User: The target is a nucleotidyltransferase domain-containing protein from the TACK group: MDEATLVDLIKGTLEDWRKFFEDPLKYARLIKQVVCGFDPEARVILFGSAAKGLLKPSSDIDVLVVTSLAEDLHSRVKLRIKVKEALGHVTPIELHVVTPREFQEWYSRFLDVYVEV

The starting design is an 88-residue minibinder: MLKKFYAVATVMYRREDGISKFYTVEAEVEAKSKKEAKEIAEEKAKAKFVRAEESRGLSREEAESIFKSLLARTKEPAIPIRIQEIKN

Predicted structure:
């Protein structure tokens, strides 16, 4: 109702997200830990603005997960849910889950600078 | 008769500043066929791409033109779409 309450809510959301921008690699490693519990061969790749050191408060933090589990869409959903449980439901992290074949044939062509976790 | 599908569409785009950006939508969709589900997923991907590029300063017309050019690629698709029927 009042402006002070709305300002406090917006301020709290920005504070909650600050940790992700200060150390995106920490959270990419957390994602790696989670996904490797399902597929020990999974790869996790931080790319985009985060990998280039160009993050702004308005940026997404792009994380690519390469796993054969992505071939089955039910397995993809389960994996995404587990990652969200570990990170929280509302984060600046954009998660992209792809198969090893899709990564090699398509997604890797669009990457420039990245950090493999 | 409508069926349920899980759809994943990713728009892979390298911006003019050299930053690679992926726009992924994942959603349950209801459709009569896998083909129709794919068309729905494409429209969702377009909406996400256009909205995001508008917020970064492109006009709607510019963003839609770029999306159309990405969609038209046939050998190395910039917009992979995966569709899987959800069965009971």
């Amino acid at each position: 109702m009042d402006e002070a309450t709305l300002v406090d809510l917006i301020k709290g959301t920005l504070e909650d997200w600050r940790k992700f921008f200060e150390d995106p690699l920490k959270y990419a490693r957390l994602i790696k830990q989670v996904v490797c519990g399902f597929d020990p061969e999974a790869r996790v790749i931080l790319f985009g603005s985060a990998a280039k050191g160009l993050l702004k408060p308005s940026s997404d933090i792009d994380v690519l997960v390469v796993t054969s589990l992505a071939e089955d869409l039910h397995s993809r959903v389960k994996l995404r849910i587990k990652v969200k449980e570990a990170l929280g439901h509302v984060t600046p992290i954009e998660l992209h889950v792809v198969t090893p074949r899709e990564f090699q044939e398509w997604y890797s062509r669009f990457l420039d600078v990245y950090v493999e976790v | 008769m409508l069926k349920k599908f899980y759809a994943v569409a990713t728009v892979m785009y390298r911006r003019e500043d050299g930053i690679s950006k992926f726009y992924t939508v994942e959603a349950e969709v209801e459709a009569k066929s896998k083909k129709e589900a794919k068309e729905i997923a494409e429209e969702k991907a377009k909406a996400k791409f256009v909205r995001a590029e508008e917020s970064r300063g492109l006009s709607r017309e510019e963003a839609e033109s770029i999306f159309k050019s990405l969609l038209a690629r046939t050998k190395e698709p910039a917009i992979p779409i995966r569709i899987q029927e959800i069965k009971n």

Where does it sit?

Reply: It lays three strands across a site that includes the target's aromatic Phe47, His96, Trp106, Tyr107 and Phe110. The site also takes in a helix carrying Leu73, Arg76, Val77 and Arg80, and several acidic residues. The structures and binding effects described here are computed estimates, and none has been measured.

User: As a first step, would glutamate in place of the binder's Arg82 disrupt binding?

Reply: Yes, predicted binding weakens. On the third strand, Arg82 forms a salt bridge with target Glu102 and a hydrogen bond to the backbone of target Glu71. Glutamate touches target Leu73 but gives up both bonds and puts a negative charge near Glu102, which probably explains the loss. The starting sequence remains the working design, on which the next substitution is made.

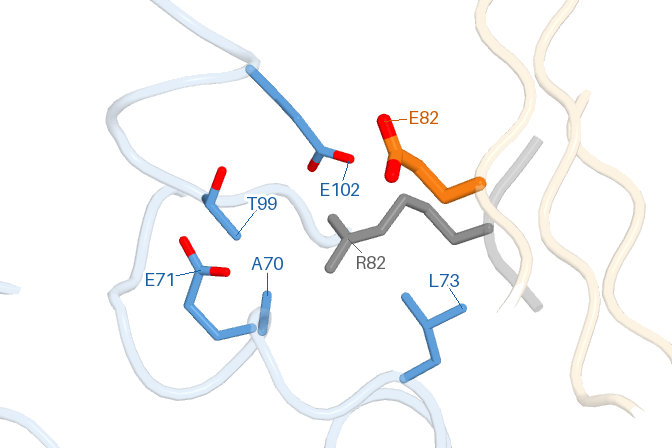
Glutamate (orange) in place of binder Arg82 (gray), with target residues including Glu71, Leu73 and Glu102 in blue. Only one of the repeated predictions is pictured each time, with dashes for its possible hydrogen bonds; some don't hold up in repeat predictions, and the text doesn't count them.

User: Would you expect glutamine in place of Val8 to help the binder engage?

Reply: No, predicted engagement is about the same. Valine, on the first strand, rests against target Arg76. Glutamine keeps that contact and adds a hydrogen bond to it, while binder Arg82 loses its bond to target Glu71, so the changes may cancel. Val8 stays.

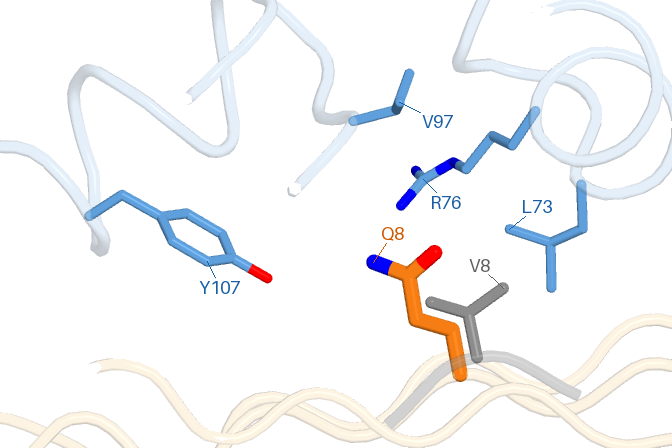
Glutamine in place of Val8, near target Leu73, Arg76, Val97 and Tyr107.

User: Should phenylalanine in place of Glu76 be considered a downgrade?

Reply: No, it is modelled as a lateral move. This binder loop residue forms a salt bridge with target Arg109. Phenylalanine lies against the same arginine without pairing charges, which suggests the bridge is dispensable. Glu76 stays.

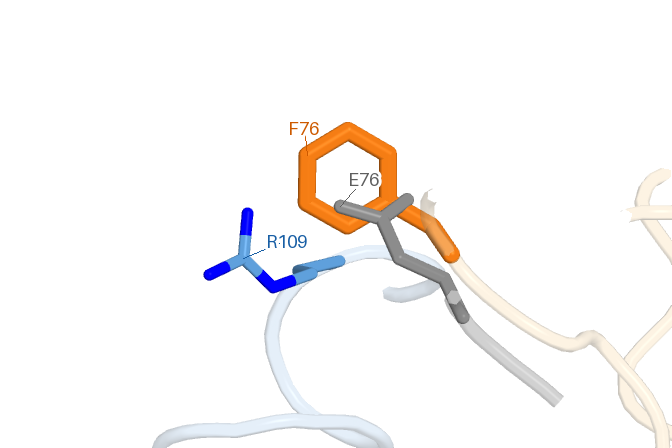
Phenylalanine in place of binder Glu76, beside target Arg109.

User: Is arginine in place of Pro80 worth pursuing?

Reply: Yes, it is predicted to bind better. Proline, on the third strand, sits against target Trp106 and Tyr107. Arginine keeps the Trp106 contact and reaches target Glu102 to form a salt bridge, while binder Thr10, Phe22 and Pro77 make new interactions with Trp106. A long, positive side chain seems to suit this pairing of a ring and an acid. The working design now carries Arg80.

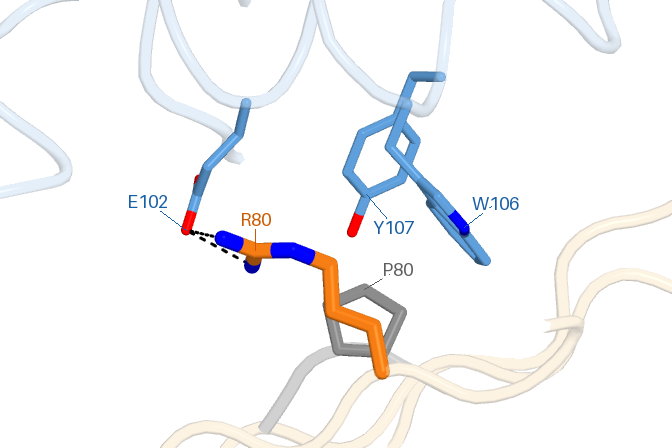
Arginine in place of binder Pro80, with target Glu102, Trp106 and Tyr107.

User: Tag tyrosine in place of Thr24 as better, worse or a tie.

Reply: Worse, by a large predicted margin. Threonine, on the second strand, hydrogen-bonds to target His96. Tyrosine instead leans on His96 and bonds to the backbone of target Val97. Meanwhile, binder Thr10 loses its hydrogen bond to target Tyr107, and binder Lys21 its salt bridge with target Asp60. The bulky ring may unsettle its neighbours, and Thr24 stays.

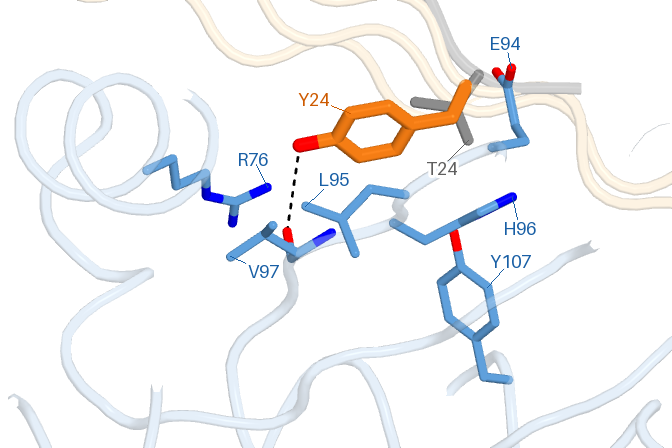
Tyrosine in place of Thr24, with target residues including His96, Val97 and Tyr107.

User: Would glycine in place of Ile19 disrupt binding?

Reply: Yes, binding is expected to suffer. In the working design, this second-strand isoleucine only grazes target Lys52, and glycine brushes Lys52 and Asp112, so the local contacts explain little. Glycine's flexibility may loosen the strand. Ile19 is retained.

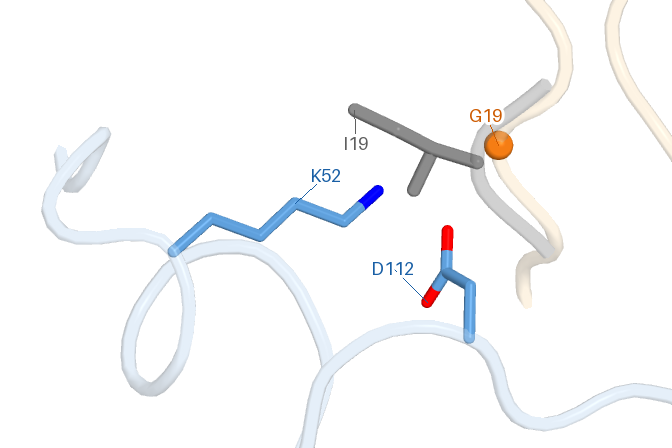
Glycine in place of Ile19, near target Lys52 and Asp112.

User: Would you expect alanine in place of Met12 to help?

Reply: Yes, it is predicted to help. Both side chains, on the first strand, touch target Trp106 and Phe110. With alanine, binder Phe22 trades its contact with Trp106 for target Leu64 and Leu111, and binder Ile19 meets target Gly48. A smaller residue plausibly lets the surrounding sheet settle into the site. Ala12 joins Arg80 in the working design.

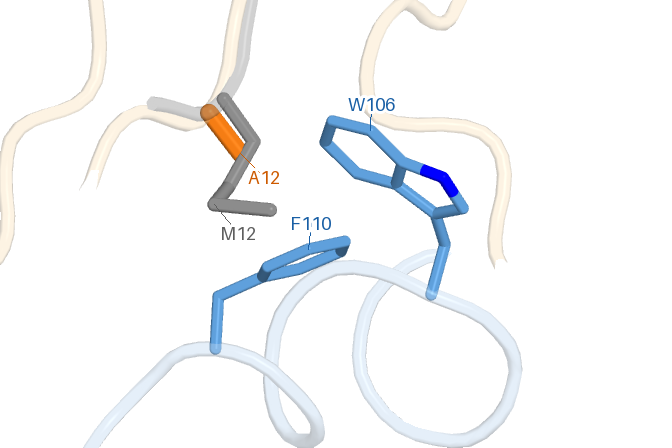
Alanine in place of Met12, with target Trp106 and Phe110.

User: Is tyrosine in place of Phe5 a downgrade from that design?

Reply: No, the prediction is essentially level. Neither ring makes a lasting contact with the target from this first-strand position, so the added hydroxyl apparently has nothing to offer the interface. Phe5 stays.

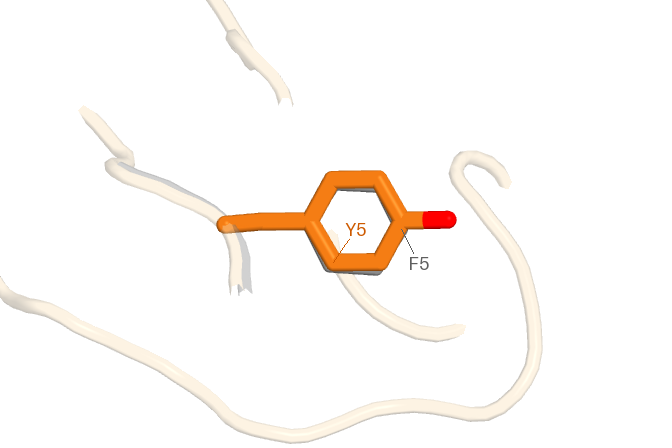
Tyrosine in place of Phe5, with no target residue close enough to be drawn.

User: Is serine in place of Ala12 worth pursuing?

Reply: Not for binding, which is computed to be unchanged. Serine touches target Trp106 and Phe110 as alanine does, although binder Phe22 loses contact with target Leu64. This fits the idea that small size is what counts here. The working design keeps alanine.

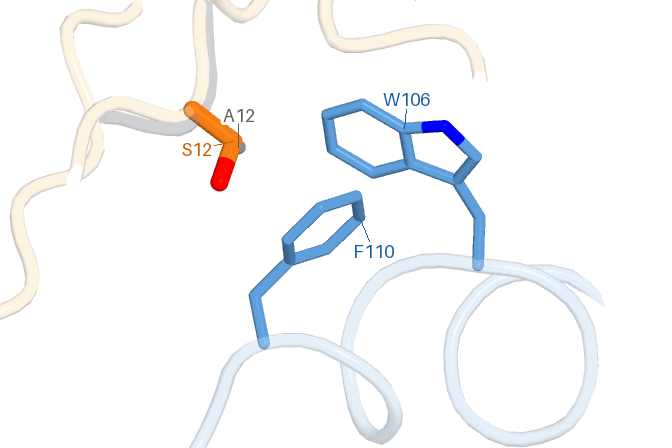
Serine in place of Ala12, with target Trp106 and Phe110.

User: Better, worse or a tie for valine in place of Thr10?

Reply: Worse, in the predictions. On the first strand, threonine nestles against target Trp106 and Tyr107 and hydrogen-bonds to the latter. Valine has a similar shape and touches both rings, but cannot make the bond. That points to the hydroxyl as useful, though binder Lys21 and Phe22 also lose contacts. Thr10 stays.

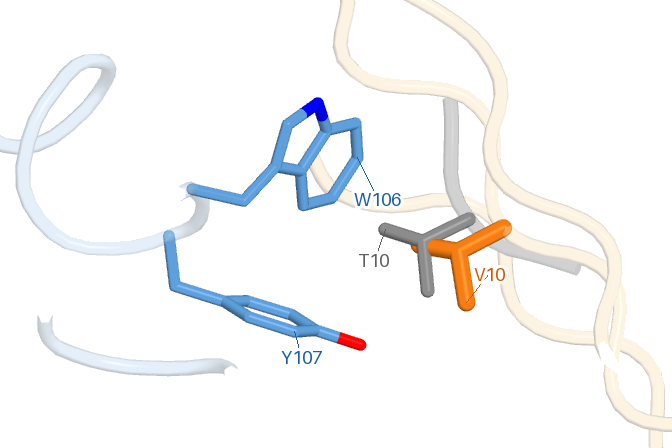
Valine in place of Thr10, with target Trp106 and Tyr107.

User: Would arginine in place of Thr10 disrupt binding?

Reply: Yes, predicted binding falls sharply. Arginine keeps the contacts with target Trp106 and Tyr107, including the hydrogen bond, and adds a salt bridge with Glu102 and a bond to the Val97 backbone. However, its charge comes close to target Arg76, and binder Phe22 loses target Leu64 and His96. Repulsion and crowding probably outweigh the new bonds, and threonine remains.

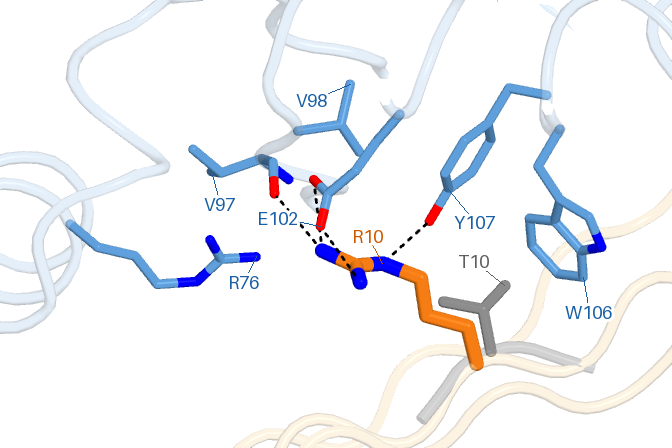
Arginine in place of Thr10, with target residues including Arg76, Val97, Glu102 and Tyr107.

User: Would you expect phenylalanine in place of Tyr6 to improve engagement?

Reply: No, modelled engagement seems unaffected. This first-strand tyrosine lies against Leu73 and Val77 on the target helix, whereas phenylalanine meets Leu73 and Arg76. The ring appears sufficient without its hydroxyl. Tyr6 stays.

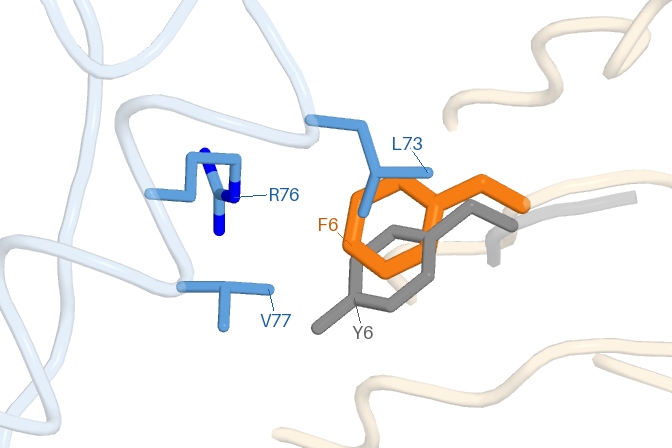
Phenylalanine in place of Tyr6, with target Leu73, Arg76 and Val77.

User: Should leucine in place of Phe22 count as a downgrade?

Reply: No, this step is predicted to be a lateral move. From the second strand, phenylalanine contacts target Phe47, Leu64, His96, Tyr107, Phe110 and Leu111. Leucine retains only Phe47, His96 and Tyr107, suggesting that a smaller hydrophobic side chain fills enough of this pocket. The working design keeps Phe22.

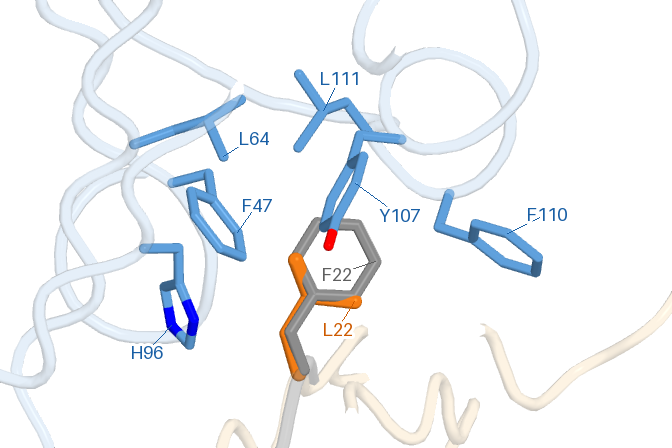
Leucine in place of Phe22, among target Phe47, Leu64, His96, Tyr107, Phe110 and Leu111.

User: Is lysine in place of the binder's Arg80 worth pursuing?

Reply: Not for binding, where the prediction hardly changes. Lysine still lies against target Glu102 and Trp106 and also touches Tyr107, but lacks arginine's salt bridge. The advantage over proline may therefore come from length and positive charge generally, without requiring that particular bridge. Arginine stays.

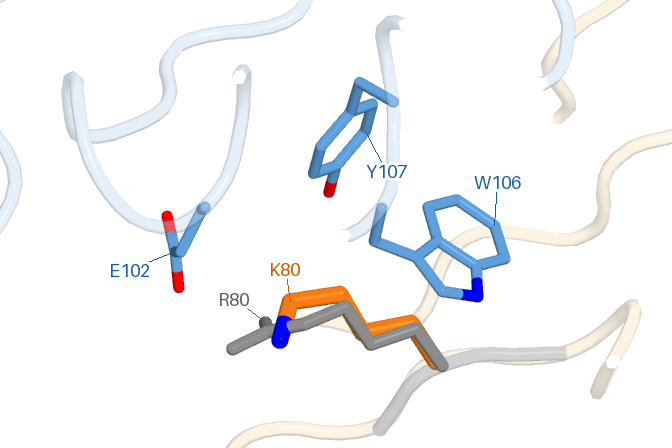
Lysine in place of binder Arg80, with target Glu102, Trp106 and Tyr107.

User: How would you tag aspartate in place of Tyr6: better, worse or a tie?

Reply: Worse, as modelled. Aspartate still touches target Leu73 but no longer reaches Val77, and binder Phe22 loses contact with target Leu64 and His96. A short, charged side chain is probably a poor cover for this hydrophobic stretch of helix. Tyr6 is retained.

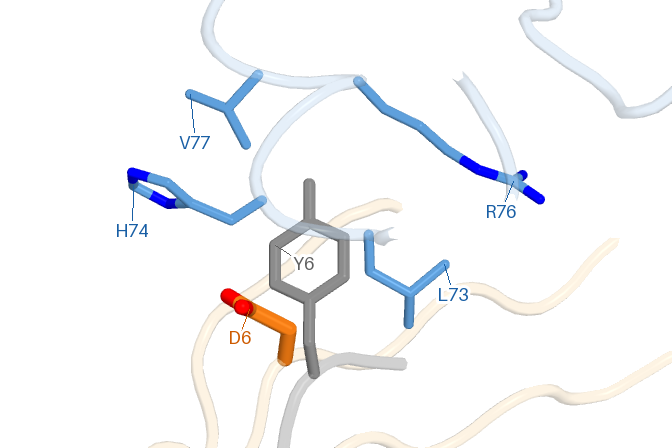
Aspartate in place of Tyr6, with target Leu73, His74, Arg76 and Val77.

User: Would tryptophan in place of Tyr6 disrupt binding?

Reply: No, predicted binding looks undisturbed. Tryptophan keeps target Leu73 and loses Val77, just as aspartate does, so losing Val77 alone is unlikely to explain the previous step. An aromatic surface against Leu73 better accounts for all the variants here. Tyrosine stays.

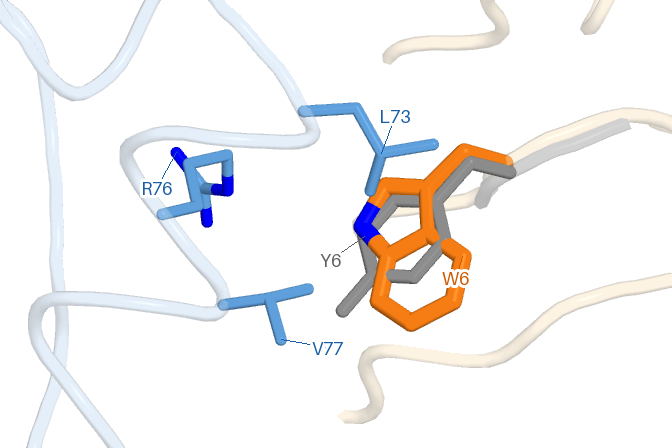
Tryptophan in place of Tyr6, with target Leu73, Arg76 and Val77.

User: Would you expect aspartate in place of Phe22 to help the binder engage?

Reply: No, it is predicted to hinder engagement severely. The variant cannot be placed reliably on the target, so its contacts are unknown. Phenylalanine occupies a largely nonpolar pocket around target Phe47, Tyr107 and Phe110, and burying a carboxylate there would probably be costly. Phe22 stays.

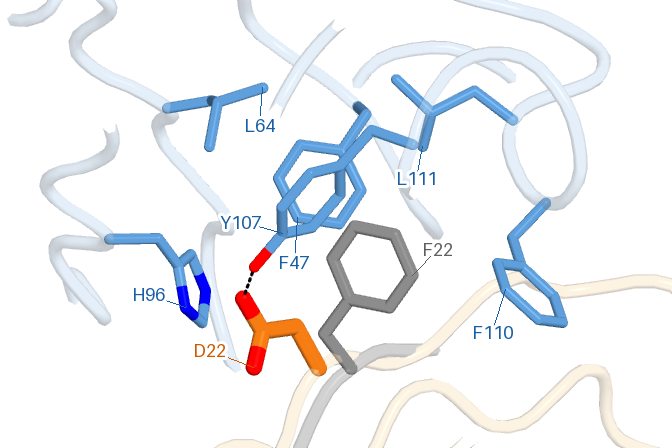
Aspartate in place of Phe22, with target residues including Phe47, His96, Tyr107 and Phe110.

User: Would glutamine in place of Arg15 be a downgrade?

Reply: No, computed binding is much the same. This first-strand arginine only skims target Ser49, and glutamine has no persistent partner, so the position seems peripheral. Arg15 stays.

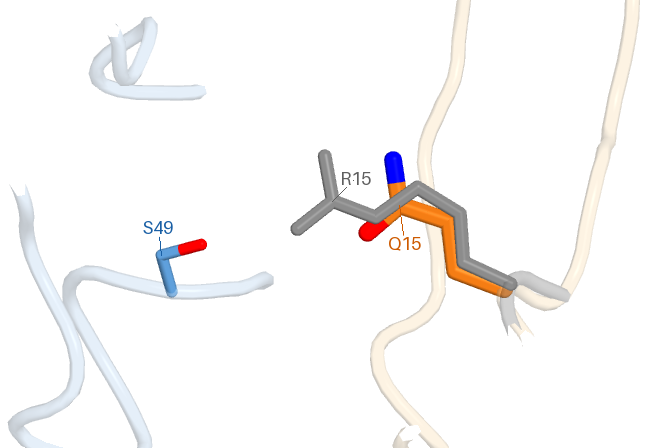
Glutamine in place of Arg15, with target Ser49.

User: Which design comes out best overall?

Reply: The one with arginine in place of Pro80 and alanine in place of Met12. It is predicted to bind far better than the start, and its interface is modelled with confidence.

Its sequence is: MLKKFYAVATVAYRREDGISKFYTVEAEVEAKSKKEAKEIAEEKAKAKFVRAEESRGLSREEAESIFKSLLARTKEPAIRIRIQEIKN

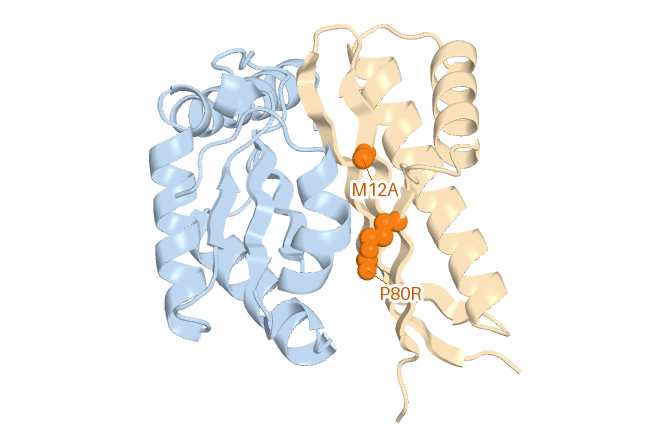
The final complex, with the target pale blue, the binder pale orange, and binder Ala12 and Arg80 side chains as orange spheres.

User: What does this target want from a binder?

Reply: The predictions favor a hydrophobic side chain at binder position 22, phenylalanine or leucine, in the pocket formed around target Phe47, His96 and Tyr107. Nearby they favor small residues: alanine or serine at 12 against target Trp106 and Phe110, and threonines at 10 and 24, hydrogen-bonded to target Tyr107 and His96 respectively.

Near target Glu102 they favor long, positive side chains, with arginine or lysine at binder position 80 and arginine at 82. Position 6 suits an aromatic ring against target Leu73. The modelled interface also pairs binder Arg14 with target Asp112, Lys21 with target Asp60 and Asp62, Glu26 with target Arg76 and Arg80, and Lys48 with target Glu94, though no step tests those bridges directly.

The predictions argue against acidic residues at binder positions 6, 22 and 82, glycine at 19, and valine at 10. They also weigh heavily against arginine at 10 and tyrosine at 24, where extra bulk appears to cost more than the new bonds repay.